Substitutions in a nanobody against a Blastopirellula protein

The target was a carboxypeptidase regulatory-like domain-containing protein from Blastopirellula.

Target sequence: MGASGCNATSGPPTGVVQGQVTFDGKPVTNGDITFYSGELGSGISEALDADGKYVTQTPIRTGSYTVTILPPSQPPPEDPRQLIVRVVSKDIPAKYRDPKKSGLRIDVREGDNSFDIEMSE

Starting nanobody, numbered sequentially along the chain: QVQLVESGGGLVQAGGSLRLSCAASESIFSKYDHGWFRQAPGPEREFVATIDTLSFKRYYRNSVKGRFTISRDNAKNTVYLQMNNMKPEDTAVYYCAAYELGEDYDEIAQYYWGQGTQVTVSS

Computed backbone of the complex, before any changes:
Amino acid sequence: MGASGCNATSGPPTGVVQGQVTFDGKPVTNGDITFYSGELGSGISEALDADGKYVTQTPIRTGSYTVTILPPSQPPPEDPRQLIVRVVSKDIPAKYRDPKKSGLRIDVREGDNSFDIEMSE
Amino acid sequence: QVQLVESGGGLVQAGGSLRLSCAASESIFSKYDHGWFRQAPGPEREFVATIDTLSFKRYYRNSVKGRFTISRDNAKNTVYLQMNNMKPEDTAVYYCAAYELGEDYDEIAQYYWGQGTQVTVSS
């Protein structure tokens, strides 16, 4: 922080979530982590970095979130007849990509939250 | 059976607004990513906007950024395209699309298309 006297947050309570995603002990470096709140009807995604780490760039509302780990997202080609080339994500098992099967949840509290995820087959 | 039904097309003056709707069956709406494509006379069908079902990311063709907004209403299994500040070059048949991308793909995803709805922007 650079400025003195900044106002405290005046909206609904929010938290920041950060952590690391691994598969069989190795960082997952090419994918996205998603947070979905059924109560709010909304969600966000964040890219994993070269160490498999993430941080929610904008604080998210407090509450319960279902978490998934997805291969990197990208738009389809402008011409739908062109081949779609996607990164193969062998380090993200199918169950973690499905919000109904992932088994990953976090209760986000106000302020800083830590959530490390270790995936396996 | 896959069904995507577009509505909301029509004639609008330049600078005007239209909202397109795409009603989808529940199985398609929850399983696939969604988008809008358009086809003007001569040019091939081109990407306009997409919304990812699982990641929630939205993508726009550069020429429509800031003017068009894609959104979804999960209670109604409907995807919307809000088109503001429309220009004559936006004139086209607009198609709702749904698509699923494979787990290990270098291949084209299966696209499901609606019937199309004509949008005409008069100068």
């Amino acid at each position: 922080m650079g400025a003195s006297g900044c106002n405290a947050t005046s909206g609904p309570p929010t938290g920041v979530v950060q952590g690391q995603v691994t598969f069989d002990g190795k960082p997952v470096t090419n994918g996205d982590i998603t947070f979905y709140s059924g109560e709010l009807g909304s969600g966000i995604s964040e890219a994993l970095d070269a160490d498999g780490k993430y941080v929610t760039q904008t604080p998210i509302r407090t509450g319960s979130y279902t978490v998934t780990i997805l291969p990197p997202s990208q738009p389809p080609p402008e011409d739908p007849r062109q081949l779609i080339v996607r990164v193969v994500s062998k380090d993200i098992p199918a169950k973690y990509r499905d919000p109904k099967k992932s088994g990953l949840r976090i209760d986000v509290r106000e302020g800083d939250n830590s959530f490390d995820i270790e995936m396996s087959e | 059976q896959v069904q995507l039904v577009e509505s909301g097309g029509g004639l609008v003056q330049a600078g005007g607004s239209l909202r397109l709707s795409c009603a989808a069956s529940e199985s398609i709406f929850s399983k696939y990513d969604h988008g809008w494509f358009r086809q003007a006379p001569g040019p091939e069908r081109e990407f306009v906007a997409t919304i990812d079902t699982l990641s929630f990311k939205r993508y726009y063709r550069n020429s429509v950024k800031g003017r068009f907004t894609i959104s979804r209403d999960n209670a109604k299994n409907t995807v919307y395209l809000q088109m503001n500040n429309m220009k004559p070059e936006d004139t086209a048949v607009y198609y709702c699309a749904a698509y699923e991308l494979g787990e290990d793909y270098d291949e084209i995803a299966q696209y499901y298309w609606g019937q199309g709805t004509q949008v005409t922007v008069s100068s």

Nothing was assayed, so every structure and every effect on binding was a model's prediction.

The first candidate changed K to Y at position 57, in CDR2, and Y to W at position 105, in CDR3. K57 had formed a salt bridge with target D32 and touched target S73, while Y105 had rested against target V85 and R86. The predicted result for binding was a large loss, and the starting design remained the baseline. No reliable pose emerged. Losing the salt bridge may have mattered, but the bulkier tryptophan could also have contributed.

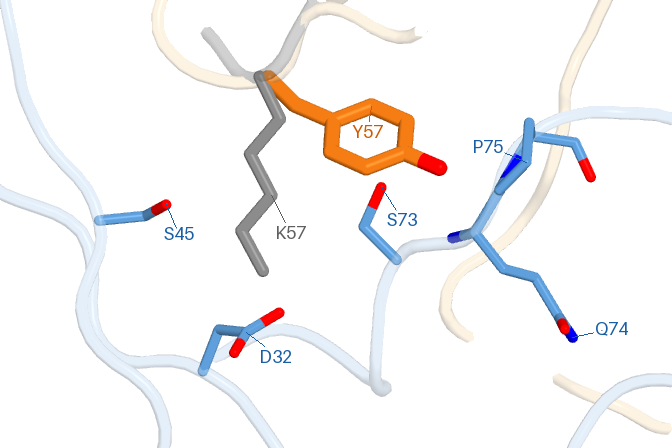
K to Y at position 57, overlaid on the earlier pose, with the old side chain gray, the new one orange and target residues, including D32 and S73, blue. Each close-up shows one of several predicted models, with close polar atoms joined by dashes; the text goes by what most predictions agree on, which may be fewer bonds.

The next candidate changed D to E at position 104 and I to R at position 108, both in CDR3. D104 had grazed target V88, and I108 had leaned on target L83. The pair was predicted to strengthen binding and became the baseline. E104 brushed target R86, while R108 kept the L83 contact, presumably through its long hydrocarbon stem. These similar contacts did not explain the gain.

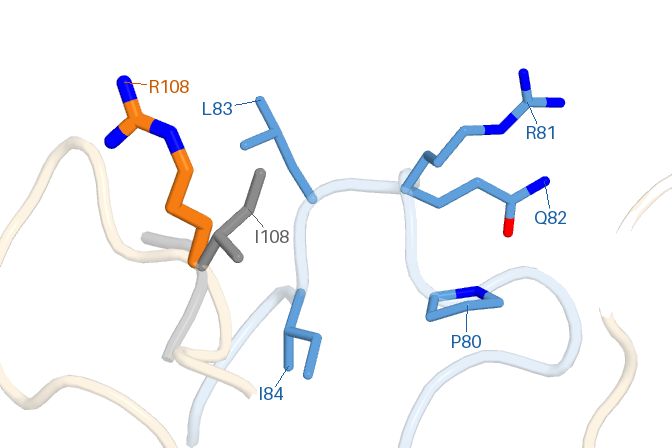
I to R at position 108, beside target R81, Q82 and L83.

The third candidate changed L to R at position 54 in CDR2, with G to E at position 102 and E to D at position 103 in CDR3. L54 had touched target L70 and P99, G102 had made a backbone hydrogen bond to target R86, and E103 had grazed target R86, V88 and R97. No net effect on predicted binding followed, so the baseline stood. R54 kept only L70, E102 preserved the backbone bond, and binder D103 and E104 formed salt bridges with target R97. The new charge pairing may have been offset by costs elsewhere.

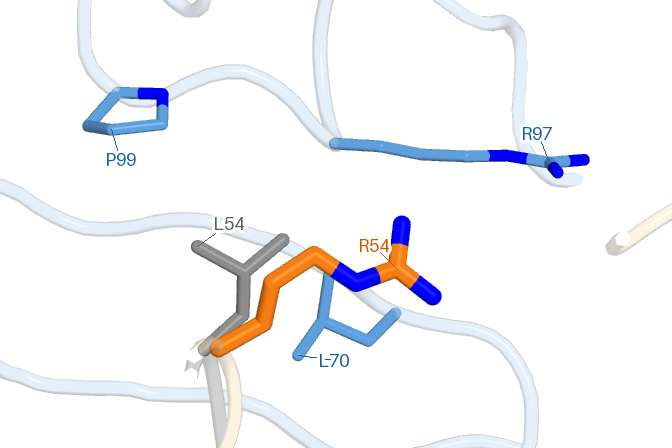
L to R at position 54, near target L70, R97 and P99.

The fourth candidate changed Y to T at position 59 in CDR2 and Y to W at position 111 in CDR3. Y59 had hydrogen-bonded to target S73 and lain along S73 to P75, while Y111 had rested on target P80. The model classed the pair as strongly affinity-reducing, and it was dropped. The binder could not be placed with confidence. Threonine may have been too short to follow the target loop, or tryptophan too large beside P80.

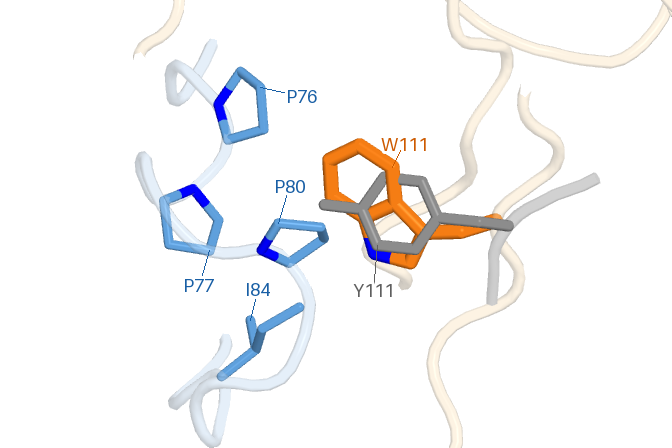
Y to W at position 111, near target P76, P77 and P80.

Next came D to L at position 52 in CDR2 and Y to Q at position 99 in CDR3. D52 had hydrogen-bonded to target S73, and Y99 had covered target P76. In the model, the binder became less sticky toward the target, so the baseline stayed. L52 touched S73 without a hydrogen bond, and Q99 contacted target I84 instead of P76. Framework contacts with target P76, E78 and R81 also disappeared, suggesting a looser hold on the whole proline-rich loop.

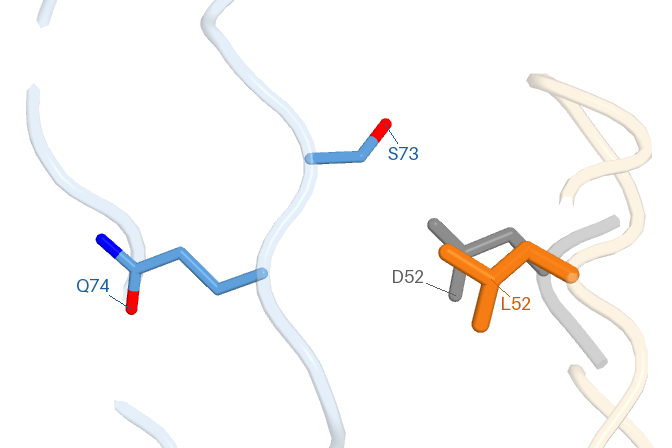
D to L at position 52, beside target S73 and Q74.

The sixth candidate changed L to D at position 54 and E to R at position 103. L54 had sat against target L70 and P99, and E103 near target R86, V88 and R97. Modeling suggested that the binder lost affinity, and neither substitution was kept. D54 only grazed target T34 and L70, R103 found no stable partner, and binder G102 lost its bond to R86. A carboxylate probably suited the nonpolar patch poorly, and the target arginines may have repelled R103.

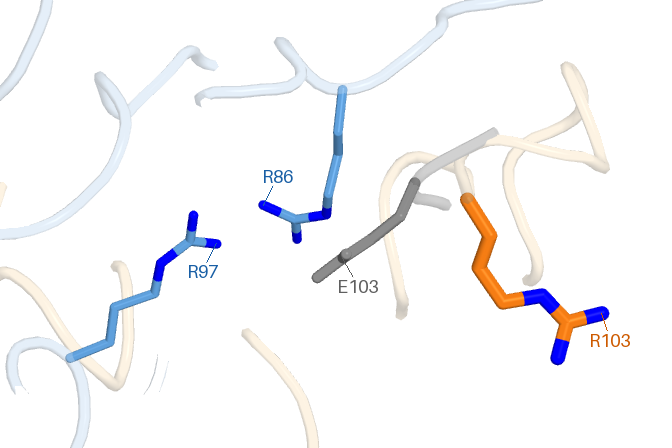
E to R at position 103, near target R86 and R97.

The seventh candidate paired L to R at position 54 with Y to G at position 105. L54 had contacted target L70 and P99, whereas Y105 had no lasting contact in this baseline. The computed call was a gain in binding, and both substitutions were carried forward. R54 touched L70, G105 had no stable partner, and binder S55 gained a hydrogen bond to target S73. Since R54 had earlier appeared in a neutral candidate, removing an idle ring from CDR3 may have helped, though that was never tested alone.

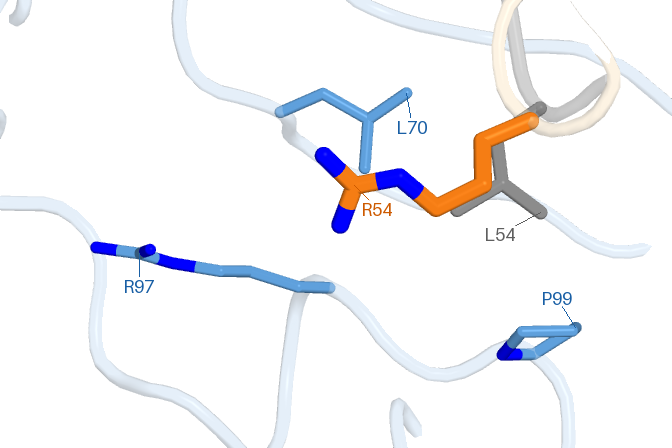
L to R at position 54, with target L70, R97 and P99.

The eighth candidate changed L to Q at position 101 and E to Y at position 107, both in CDR3. L101 had nestled among target Q74, P76 and I84, and E107 had shared a backbone hydrogen bond with I84. The pair was predicted to leave binding about as it was and was not adopted. Q101 hydrogen-bonded to target R86, Y107 added packing against I84, and new bonds reached the target backbone at Q74, R86 and S89. These additions may have only repaid the lost leucine packing.

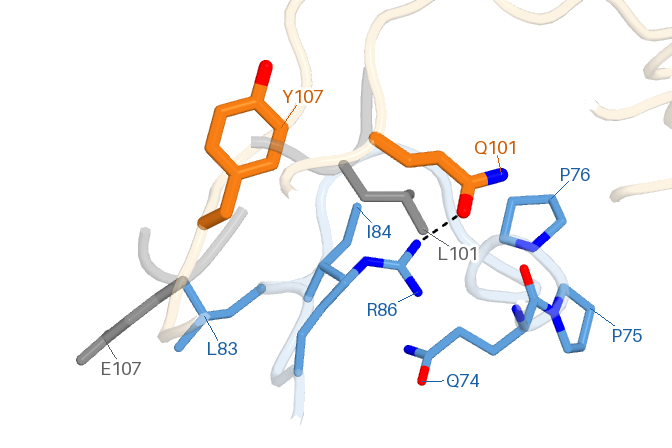
L to Q at position 101 and E to Y at position 107, near target P76, I84 and R86.

The ninth candidate changed R to I at position 54 and S to F at position 55, in CDR2. R54 had touched target L70, and S55 had hydrogen-bonded to target S73 and, through its backbone, to target S45. What followed was a severe predicted impairment of binding, leaving the baseline in place. There was no trustworthy pose to inspect. Phenylalanine lacks serine's hydroxyl and might have crowded this close approach, although the isoleucine could have shared the blame.

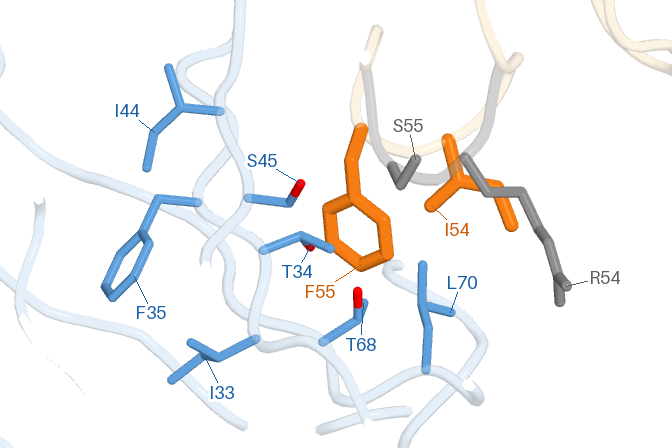
S to F at position 55 and R to I at position 54, overlaid on the earlier pose near target T34, S45 and L70.

The tenth candidate changed E to D at position 103, D to T at position 106 and E to Y at position 107. E103 had grazed target R86, D106 had grazed target I84 and R86, and E107 had bonded to the I84 backbone. The model classed this set as affinity-enhancing, making it the baseline. D103 touched target P71 and formed a salt bridge with target R97, T106 met target L83, and Y107 kept the backbone bond while lying against I84 and R86. Binder E104 and G105 gained hydrogen bonds to the target backbone. D103 and Y107 had each appeared in neutral candidates, so the benefit perhaps required T106, or the combination with binder L101 intact.

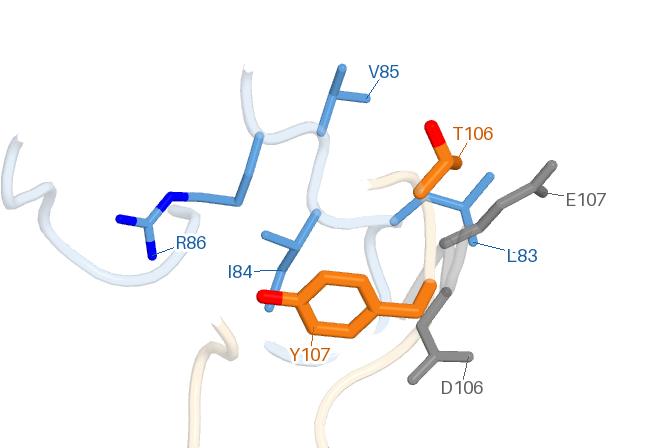
E to Y at position 107 and D to T at position 106, along target L83 to R86.

Next came Y to Q at position 59 and Y to F at position 107. Y59 had followed target S73 to P75, bonding to both the side chain and backbone of S73, and Y107 had covered target I84 and R86. The modeled binder was neither noticeably more nor less sticky, so the baseline was retained. Q59 kept the S73 side-chain bond and the Q74 and P75 packing, though binder S55 lost its bond to S73. F107 reproduced the tyrosine's contacts, suggesting that the hydroxyl there was dispensable.

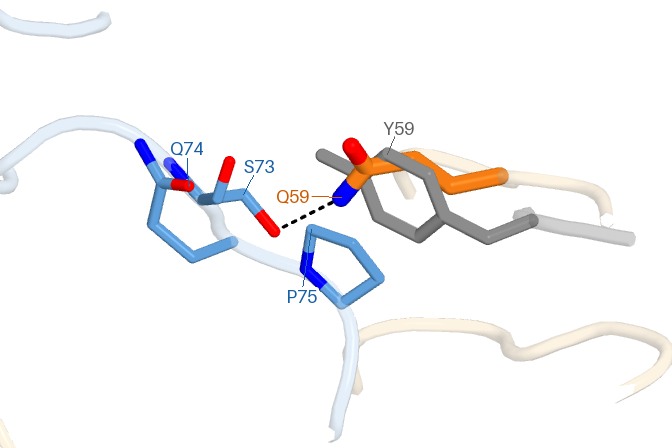
Y to Q at position 59, beside target S73, Q74 and P75.

The twelfth candidate changed R to I at position 108 and A to P at position 109, in CDR3. R108 had touched target L83 and bonded to the backbone of target R81, while A109 had scarcely reached target I84. Modeling suggested that the binder gained affinity, and this became the baseline. I108 lay against R81 and L83, and both P109 and binder L101 closed on I84. Because position 108 had merely returned to its starting residue, proline was a plausible contributor, adding nonpolar contact and perhaps stiffening the loop, but its effect was not isolated.

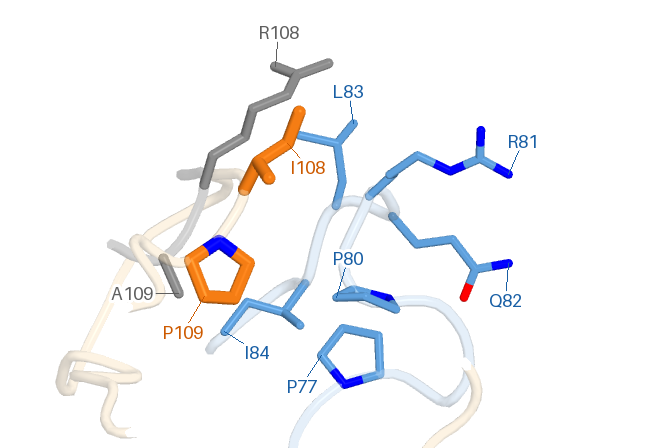
R to I at position 108 and A to P at position 109, near target R81, L83 and I84.

The thirteenth candidate changed L to E at position 101 and G to A at position 105. L101 had touched target P76 and I84, and G105 had shared a backbone hydrogen bond with target R86. The predicted call was a loss of binding, and the pair was set aside. A105 kept its bond and E101 formed a salt bridge with R86, but the leucine packing vanished, and binder F47 and T50 left target P75. The salt bridge apparently could not replace the nonpolar contacts.

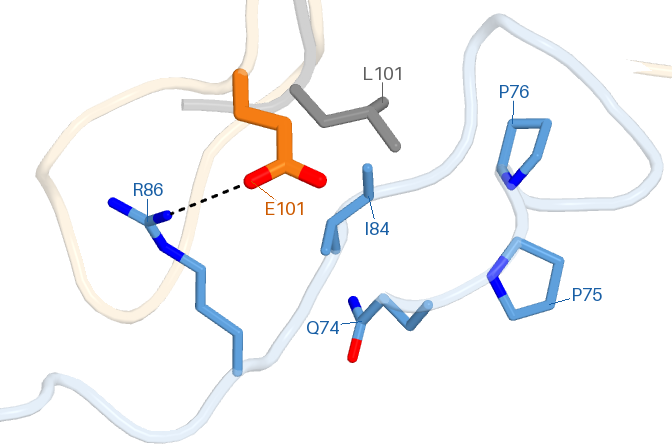
L to E at position 101, among target P76, I84 and R86.

The fourteenth candidate changed Y to L at position 99 and D to G at position 103. Y99 had covered target P76, while D103 had touched target P71 and paired with target R97. These substitutions were predicted to weaken binding and were not kept. L99 hardly reached P76, G103 only brushed target R86, and binder L101 lost contact with target I84. Giving up both a ring against proline and a charge pair probably accounted for the decline.

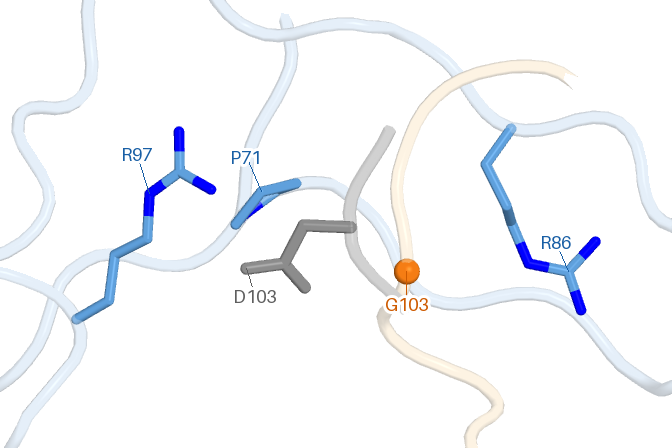
D to G at position 103, near target P71, R86 and R97.

Another candidate changed Y to H at position 99 and L to N at position 101. Both old residues had touched target P76, and L101 also target I84. A predicted impairment of binding followed, so the baseline held. Neither new residue made a lasting contact, and binder framework residues F37, R45 and F47 each lost contact with a target proline. These more polar side chains seemed unable to support the nonpolar surface cradling the loop.

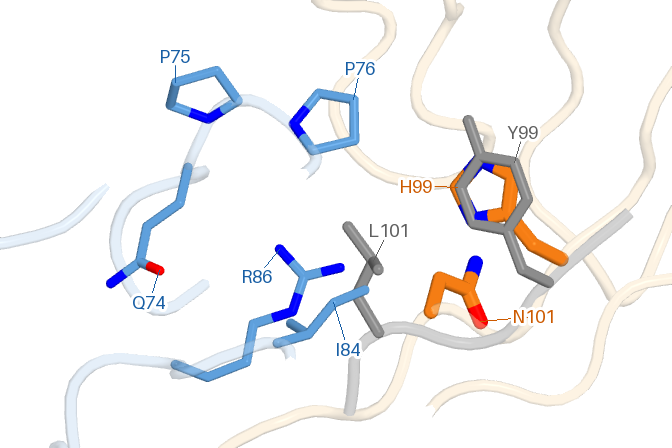
L to N at position 101 and Y to H at position 99, near target P76 and I84.

The sixteenth candidate changed R to Y at position 54 and F to T at position 56, in CDR2. R54 had touched target L70, and F56 had spanned target Y36, G43 and I44. The model classed the pair as affinity-reducing, and it was discarded. Y54 reached target Y36 and P99, while T56 kept only G43 and I44. Binder D52 and S55 lost their hydrogen bonds to the target, suggesting that CDR2 had shifted as its packing changed.

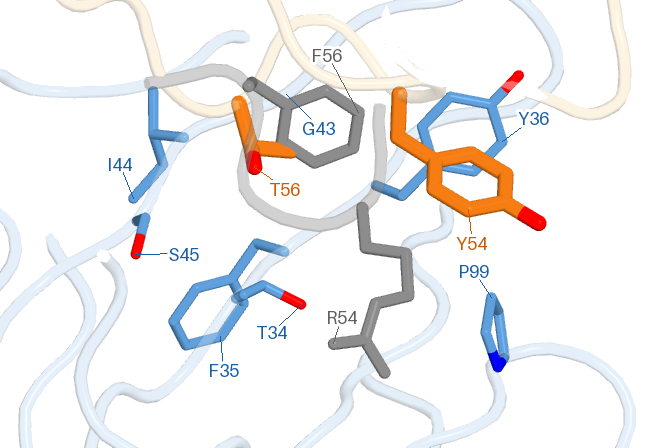
F to T at position 56 and R to Y at position 54, near target Y36, G43, I44 and P99.

The seventeenth candidate changed T to Y at position 106 and Y to W at position 107. T106 had touched target L83, and Y107 had lain against target I84 and bonded to its backbone. The substitutions made the modeled binder less sticky, and the baseline was unchanged. Both larger residues kept those contacts, and Y106 added target V85, but binder F47 and T50 lost target P75, and binder D103 lost target P71. The extra bulk may have disturbed the fit farther away.

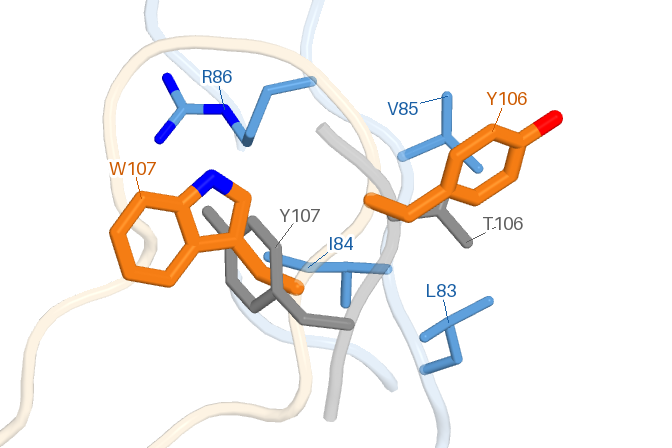
Y to W at position 107 and T to Y at position 106, along target L83 to R86.

The best design overall was the twelfth candidate, which had a confidently modeled interface and was predicted to bind far better than the start. It carried the new residues R54, D103, E104, G105, T106, Y107 and P109.

Final sequence: QVQLVESGGGLVQAGGSLRLSCAASESIFSKYDHGWFRQAPGPEREFVATIDTRSFKRYYRNSVKGRFTISRDNAKNTVYLQMNNMKPEDTAVYYCAAYELGDEGTYIPQYYWGQGTQVTVSS

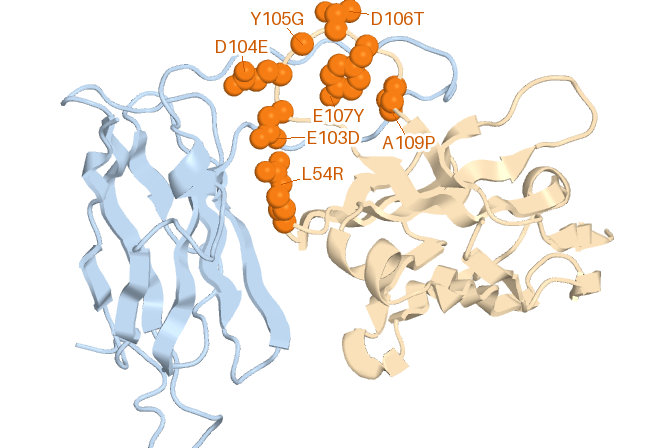
The final complex, with the target pale blue, the binder pale orange and the side chains that differ from the start as orange spheres.

Taken together, the predictions favored a binder that cradled the target's proline-rich loop in aromatic and nonpolar side chains. Binder F37, F47, Y99, L101, Y111 and W113 surrounded target P75, P76 and P80, flanked by salt bridges from binder E44 and R61 to target R81 and E78. In CDR2, they favored small hydrogen-bonding residues at 52 and 55, a ring at 56, lysine at 57 facing target D32, and tyrosine or glutamine at 59. In CDR3, they favored acids at 103 and 104 facing target R97, backbone bonds from 102, 105 and 107 to target I84 and R86, and moderate-sized packing residues at 106 to 109 against target L83 and I84, with either tyrosine or phenylalanine at 107.

Candidates fared worse in the model when they replaced binder Y99, put an acid at 54 or 101, removed the acid at 103, or added large rings at 55, 106 or 111. Since substitutions always came in groups, these preferences remained inferences, but new contacts repeatedly failed to improve predicted binding when packing on the target's prolines was lost.